The target was a bacterial UPF0175 family protein, possibly represented by a single domain.

Target sequence: MPLKKIELSFPSEVLEMLATTYQDNADVIKEAAVLELYREGKISSGKAAEMLGMDRFEFIKYAGKKGIPFIRITPEELEEEVRLLEKI

Starting minibinder sequence: GVELTEEQIEIIDGLFEQMLRQVVTMSKILFAPELARREPGDPESEEEQYRRIARSVFIILLRKFRRNLGPEVFEAWMAQ

Backbone model:
């Protein structure tokens, strides 16, 4: 899949909060977008790591430190799956 | 198969332990009412009910873990 580029405009104050260079700003913005896709469950840990050029397990640890769990199971999902397995 | 480094095994161990703690806590809340409703004449004791539910929860946890790790990484981890 070919890479595509976009141009984004931000107030200078916002860019100064992100990083010190244009490339650093771009890396920060790309990372934020990938983390959000992963947090929403739209991409796997493997895909997210690939997009960021990271080792998969390094990414999983990193995302975890940012509060993004590797596995998500809701109470409702767990209860339903247990009942199905137990027929209860 | 896939070969896992010692560091990767430690990461996966930590992920599993974290998930297990969360699921155990969640299970106690979700299934406490069912366990508390044991009646006289129930062929299954409270302890037996607990073990049965715990086994079911553990199976579900392993299935989830396998799905998210991928089967090759999961099998390599289990072979440790």
């Amino acid at each position: 899949m070919p890479l595509k580029k976009i141009e984004l405009s931000f107030p200078s104050e916002v860019l100064e909060m992100l990083a010190t260079t244009y490339q650093d700003n771009a890396d920060v913005i790309k990372e934020a977008a990938v983390l959000e896709l992963y947090r929403e469950g739209k991409i796997s840990s493997g895909k997210a790591a690939e997009m960021l050029g990271m080792d998969r397990f390094e990414f999983i640890k990193y995302a975890g430190k940012k509060g993004i769990p590797f596995i998500r199971i809701t109470p409702e999902e767990l209860e339903e799956e247990v009942r199905l397995l137990e027929k209860i | 198969g896939v070969e896992l480094t010692e560091e990767q095994i430690e990461i996966i161990d930590g992920l599993f332990e974290q998930m297990l703690r969360q699921v155990v806590t969640m299970s106690k809340i979700l299934f406490a009412p069912e366990l508390a409703r044991r009646e006289p004449g129930d062929p299954e004791s409270e302890e037996e009910q607990y073990r049965r539910i715990a086994r079911s929860v553990f199976i579900i946890l392993l299935r989830k873990f396998r799905r998210n790790l991928g089967p090759e990484v999961f099998e390599a981890w289990m072979a440790q």

All structures and binding outcomes here are predictions drawn from modelled interfaces, not measurements.

## Round 1

Binder leucine 30 was changed to isoleucine and serine 56 to asparagine. Predicted affinity stayed about level with the starting design, which was kept. Ile30, in the first helix, lay against target Pro75, Leu78 and Glu79 just as leucine had, suggesting that either hydrophobic shape suited this patch. Asn56, in the second helix, still touched target Leu85 but lost the serine's hydrogen bond to Glu86.

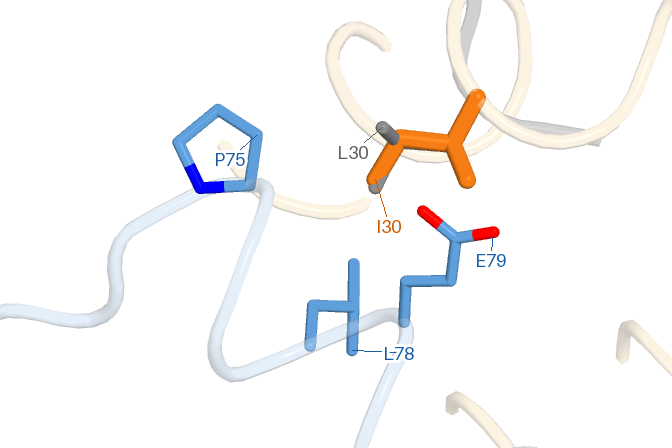
Leucine 30 to isoleucine beside target Pro75, Leu78 and Glu79, with the old side chain gray, the new one orange and target residues blue. Only one of the repeated predictions is pictured each time, with dashes for its possible hydrogen bonds; the text follows the consensus of the predictions, so the two can differ.

## Round 2

Changing binder arginine 52 to glutamine and valine 57 to leucine was expected to leave binding much as it was, and neither edit was retained. Neutral Gln52 gave up the salt bridge to target Glu86, while Leu57, like the valine, only grazed the target. The binder shifted, losing some first-helix packing but bringing its Ile53 and Leu61 against target Leu85 and Ile71, respectively, which may have compensated.

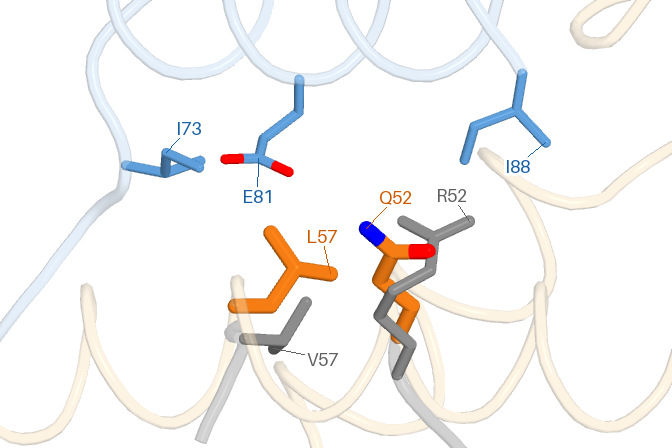
Arginine 52 to glutamine and valine 57 to leucine near target Ile73, Glu81 and Ile88, with the old binder laid onto the new pose.

## Round 3

The variant with binder leucine 15 to glutamine and isoleucine 60 to aspartate was predicted to be strongly affinity-lowering and was discarded. No reliable binding pose emerged. Leu15 had rested on target Ile60 and Phe70, and the binder's own Ile60 on target Glu81, Val82 and Leu85. Both edits put polar groups on largely hydrophobic surfaces, and aspartate may also have been repelled by Glu81.

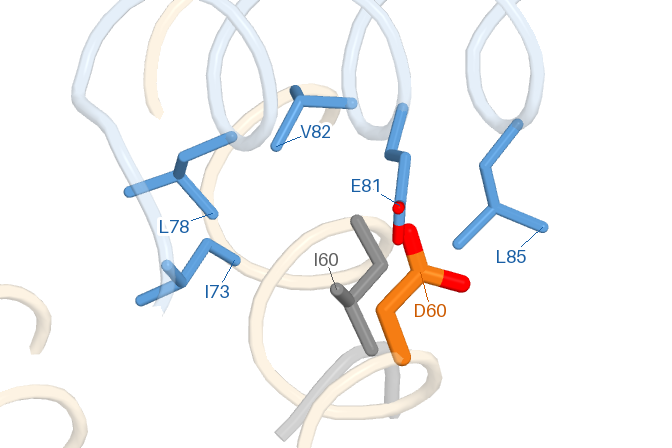
Isoleucine 60 to aspartate, laid onto the earlier pose, near target Glu81, Val82 and Leu85.

## Round 4

With binder lysine 64 and leucine 69 each changed to glycine, predicted affinity fell sharply, and the starting design stood. The complex could not be modelled with confidence. Lys64 had lain along target Ile71 and Ile73, bonding to the Arg72 backbone and pairing with Glu77. Leu69 had contacted target Phe70 and made a backbone hydrogen bond to Arg56. Glycine removed both side chains and may have loosened the second helix.

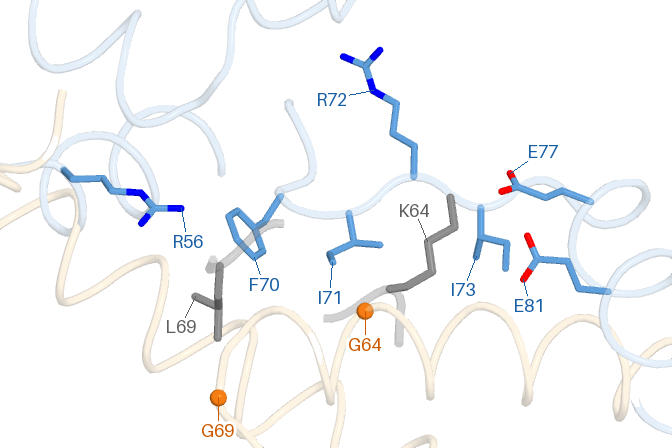
Lysine 64 and leucine 69 to glycine, laid onto the earlier pose, near target Arg56, Phe70, Ile71 and Ile73.

## Round 5

Changing binder glutamate 34 to glutamine and isoleucine 60 to histidine was expected to make little difference to binding, so the variant was set aside. Gln34 lost the salt bridge to target Arg83. His60 left target Val82 and Leu85 but stayed against Glu81 and hydrogen-bonded to Glu77. Binder Ile53 now covered target Val82, which may help explain why a polar residue was tolerated at position 60.

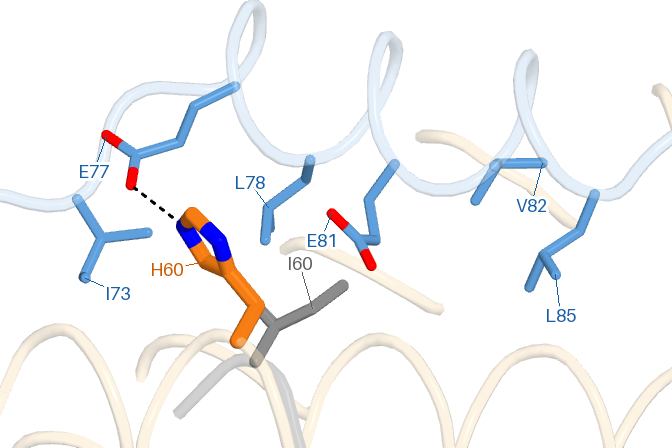
Isoleucine 60 to histidine near target Glu77, Glu81, Val82 and Leu85.

## Round 6

The variant with binder asparagine 68 to valine and leucine 69 to histidine was modelled as strongly affinity-lowering and was dropped. Its placement on the target was uncertain. Both original residues, at the end of the second helix, had touched target Phe70 and bonded to Arg56 through their backbones. Branched valine may have disturbed that backbone geometry, or polar histidine may have suited Phe70 poorly.

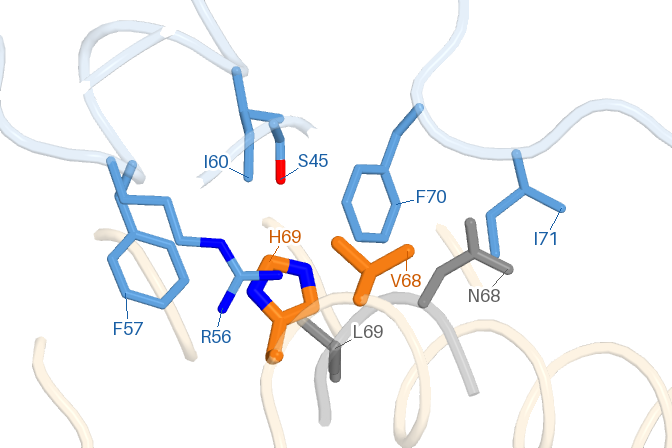
Asparagine 68 to valine and leucine 69 to histidine, laid onto the earlier pose, near target Arg56 and Phe70.

## Round 7

For binder leucine 15 to isoleucine with leucine 69 to glutamine, predicted affinity fell far below that of the starting design, which remained the best so far. No dependable pose was found. Both leucines had converged on target Phe70. Isoleucine preserved hydrophobicity whereas glutamine did not, making position 69 the likelier cause, although a change of shape at position 15 could also have mattered.

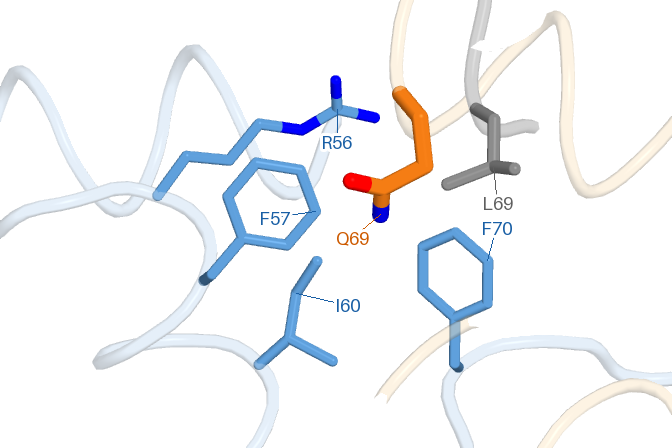
Leucine 69 to glutamine, laid onto the earlier pose, near target Arg56, Phe57, Ile60 and Phe70.

## Round 8

Changing binder glutamate 34 to aspartate and isoleucine 59 to phenylalanine was expected to improve binding greatly, and both edits were carried forward. The shorter Asp34 lost the salt bridge to target Arg83 and made no lasting contact, while Phe59 took over the packing against target Leu85. Elsewhere, binder Gln22 gained a hydrogen bond to the target Ile71 backbone, and binder Ile29 and Leu30 reached target Pro75 and Val82, respectively, as other contacts lapsed. The first helix may have settled more favorably, but the edited residues' own contacts did not explain so large a gain.

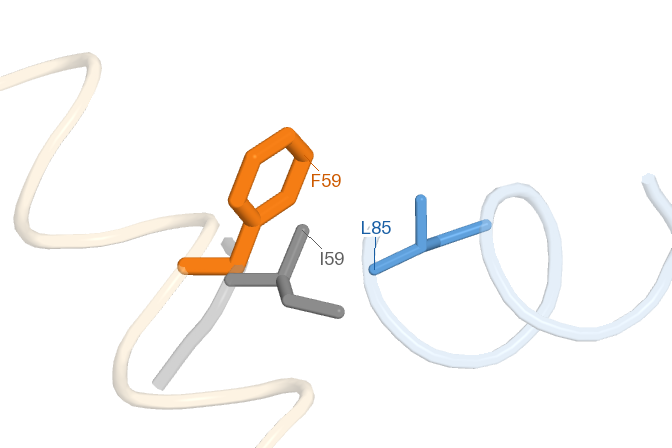
Isoleucine 59 to phenylalanine beside target Leu85.

## Round 9

The variant with binder isoleucine 11 to leucine and proline 33 to arginine was predicted to be affinity-enhancing and became the best design so far. Leu11 kept the contacts with target Phe57 and Lys61. Pro33 had made no stable contact, whereas Arg33 formed salt bridges with target Glu76 and Glu79. A long, positive side chain plausibly complemented this acidic patch, though the edits were not tested separately.

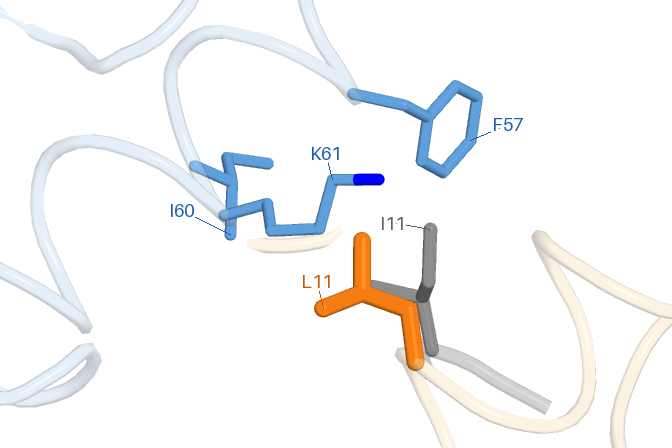
Isoleucine 11 to leucine near target Phe57, Ile60 and Lys61.

## Round 10

With binder arginine 33 changed to histidine and arginine 52 to glutamate, predicted affinity stayed roughly level, and the round 9 design was kept. His33 replaced the salt bridges with a hydrogen bond to target Glu79. Glu52 lost the pairing with target Glu86 and scarcely reached it. Neither arginine's charge therefore appeared essential, which cautioned against crediting the previous gain to salt bridges alone.

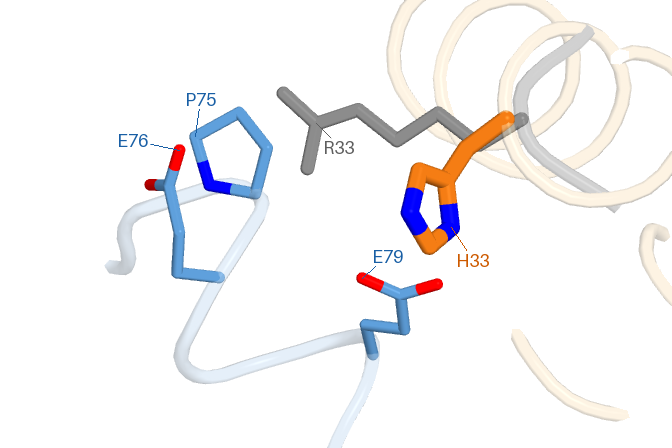
Arginine 33 to histidine near target Pro75, Glu76 and Glu79.

## Round 11

Changing binder valine 57 to isoleucine and leucine 69 to tyrosine was expected to weaken binding severely, and the variant was rejected. Ile57 stayed on target Leu78, as valine had in the best design so far. Tyr69 kept its contacts with target Arg56 and Phe70 and extended to Phe57 and Ile60, but binder Leu15 lost its hold on that same Ile60. The bulky ring may have crowded a site that leucine already filled well.

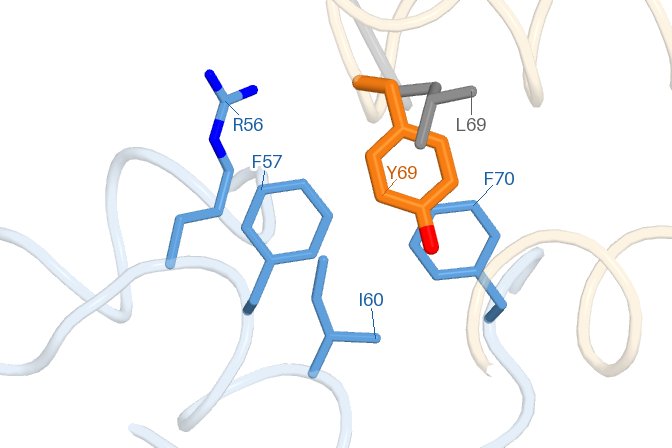
Leucine 69 to tyrosine among target Arg56, Phe57, Ile60 and Phe70.

## Round 12

The variant with binder arginine 52 to tyrosine and leucine 61 to alanine was computed to be affinity-lowering and was not retained. Tyr52 lost the salt bridge to target Glu86 and only brushed Val82 and Leu85. Ala61 was too short to maintain the leucine's packing on target Ile71. Because earlier replacements of Arg52 had been tolerated, the missing hydrophobic bulk at position 61 was a plausible cause, although tyrosine could have contributed.

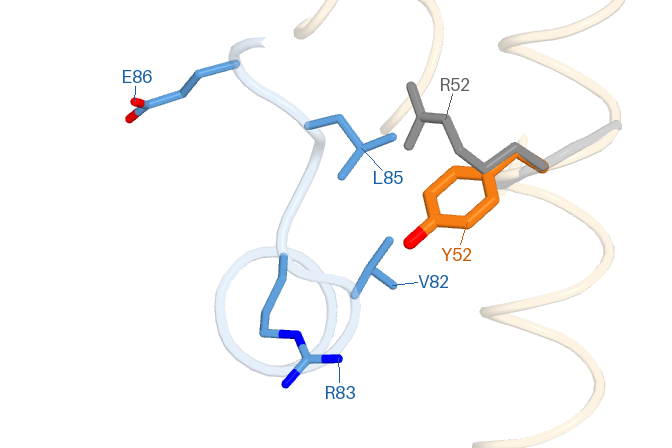
Arginine 52 to tyrosine near target Val82, Leu85 and Glu86.

## Round 13

For binder arginine 33 to aspartate with leucine 69 to lysine, predicted affinity dropped steeply, and both edits were discarded. Modelling yielded no trustworthy pose. In the earlier arrangement, Asp33 would have faced the like charges of target Glu76 and Glu79, while Lys69 would have brought a positive charge beside hydrophobic Phe70 and positive Arg56. Either mismatch could have been responsible.

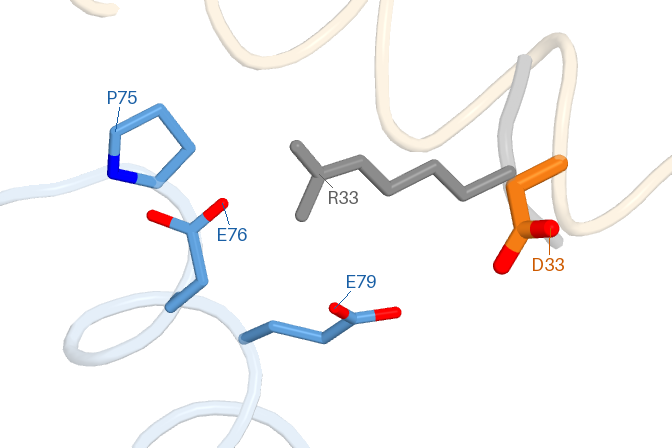
Arginine 33 to aspartate, laid onto the earlier pose, near target Pro75, Glu76 and Glu79.

## Round 14

Changing binder phenylalanine 59 to isoleucine and lysine 64 to arginine was expected to leave binding essentially unchanged, so the round 9 design stood. Ile59 still met target Leu85. Arg64, like lysine, ran along target Ile71 and Ile73 and paired with Glu81, consistent with a site that accepted either long, positively tipped side chain.

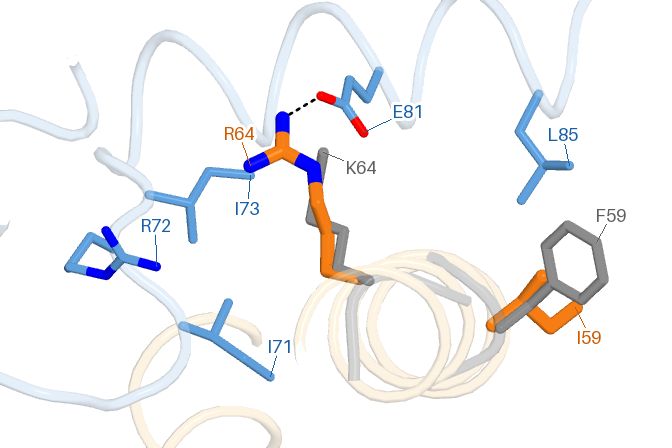
Lysine 64 to arginine and phenylalanine 59 to isoleucine near target Ile71, Ile73, Glu81 and Leu85.

## Round 15

The variant with binder phenylalanine 59 to asparagine and leucine 61 to methionine was predicted to be affinity-preserving and was not adopted. Asn59 lost touch with target Leu85, while flexible, hydrophobic Met61 kept target Ile71 and also reached Ile73. The changes may have offset each other, but together with round 14 this suggested that phenylalanine was dispensable at position 59.

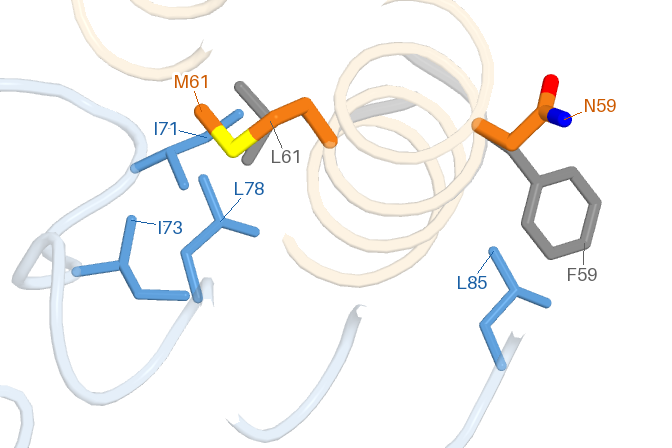
Leucine 61 to methionine and phenylalanine 59 to asparagine near target Ile71, Ile73 and Leu85.

## Round 16

With binder glutamine 18 changed to phenylalanine and leucine 30 to arginine, predicted affinity fell, and neither edit was kept. Phe18 stayed against target Pro69 but could not reproduce the glutamine's hydrogen bond to the Phe70 backbone. Arg30 formed a salt bridge with target Glu79 and still touched Val82, but left Pro75 and Leu78. The new charge pair apparently did not make up for what was lost.

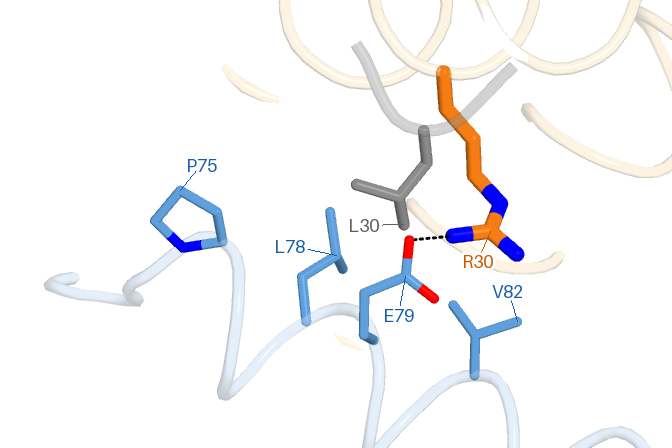
Leucine 30 to arginine near target Pro75, Leu78, Glu79 and Val82.

## Final design

The round 9 design was the best overall, with a confidently modelled interface and far stronger predicted binding than the start. It carried isoleucine 11 to leucine, proline 33 to arginine, glutamate 34 to aspartate and isoleucine 59 to phenylalanine.

Final sequence: GVELTEEQIELIDGLFEQMLRQVVTMSKILFARDLARREPGDPESEEEQYRRIARSVFFILLRKFRRNLGPEVFEAWMAQ

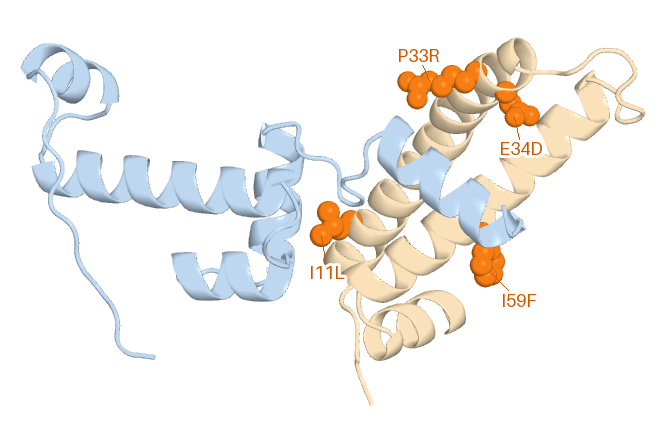
The final complex, with the target pale blue, the binder pale orange and side chains that differ from the start as orange spheres.

Although every edit was tested as part of a pair, the predictions favored hydrophobic coverage of the target's Phe57, Ile60 and Phe70–Ile73 loop, by binder Leu11, Leu15, Met19, Phe65 and Leu69, with leucine or methionine at position 61. Every variant replacing Leu69, whether with a tiny, polar, charged or aromatic residue, fared far worse. Along the same loop, the favored design had backbone hydrogen bonds from binder Gln18, Gln22 and Asn68, and position 64 accepted lysine or arginine.

On the target's last helix, the predictions favored leucine or isoleucine at binder position 30, arginine or histidine at 33, and isoleucine or histidine at 60. Aspartate 34 came with the largest gain, for unclear reasons, while positions 52, 56 and 59 appeared more permissive. The changes to avoid, on this evidence, were replacing Leu69 or Leu15, shrinking position 61, placing aspartate at 33 or 60 beside target glutamates, and trading hydrophobic packing or a backbone hydrogen bond for a new salt bridge.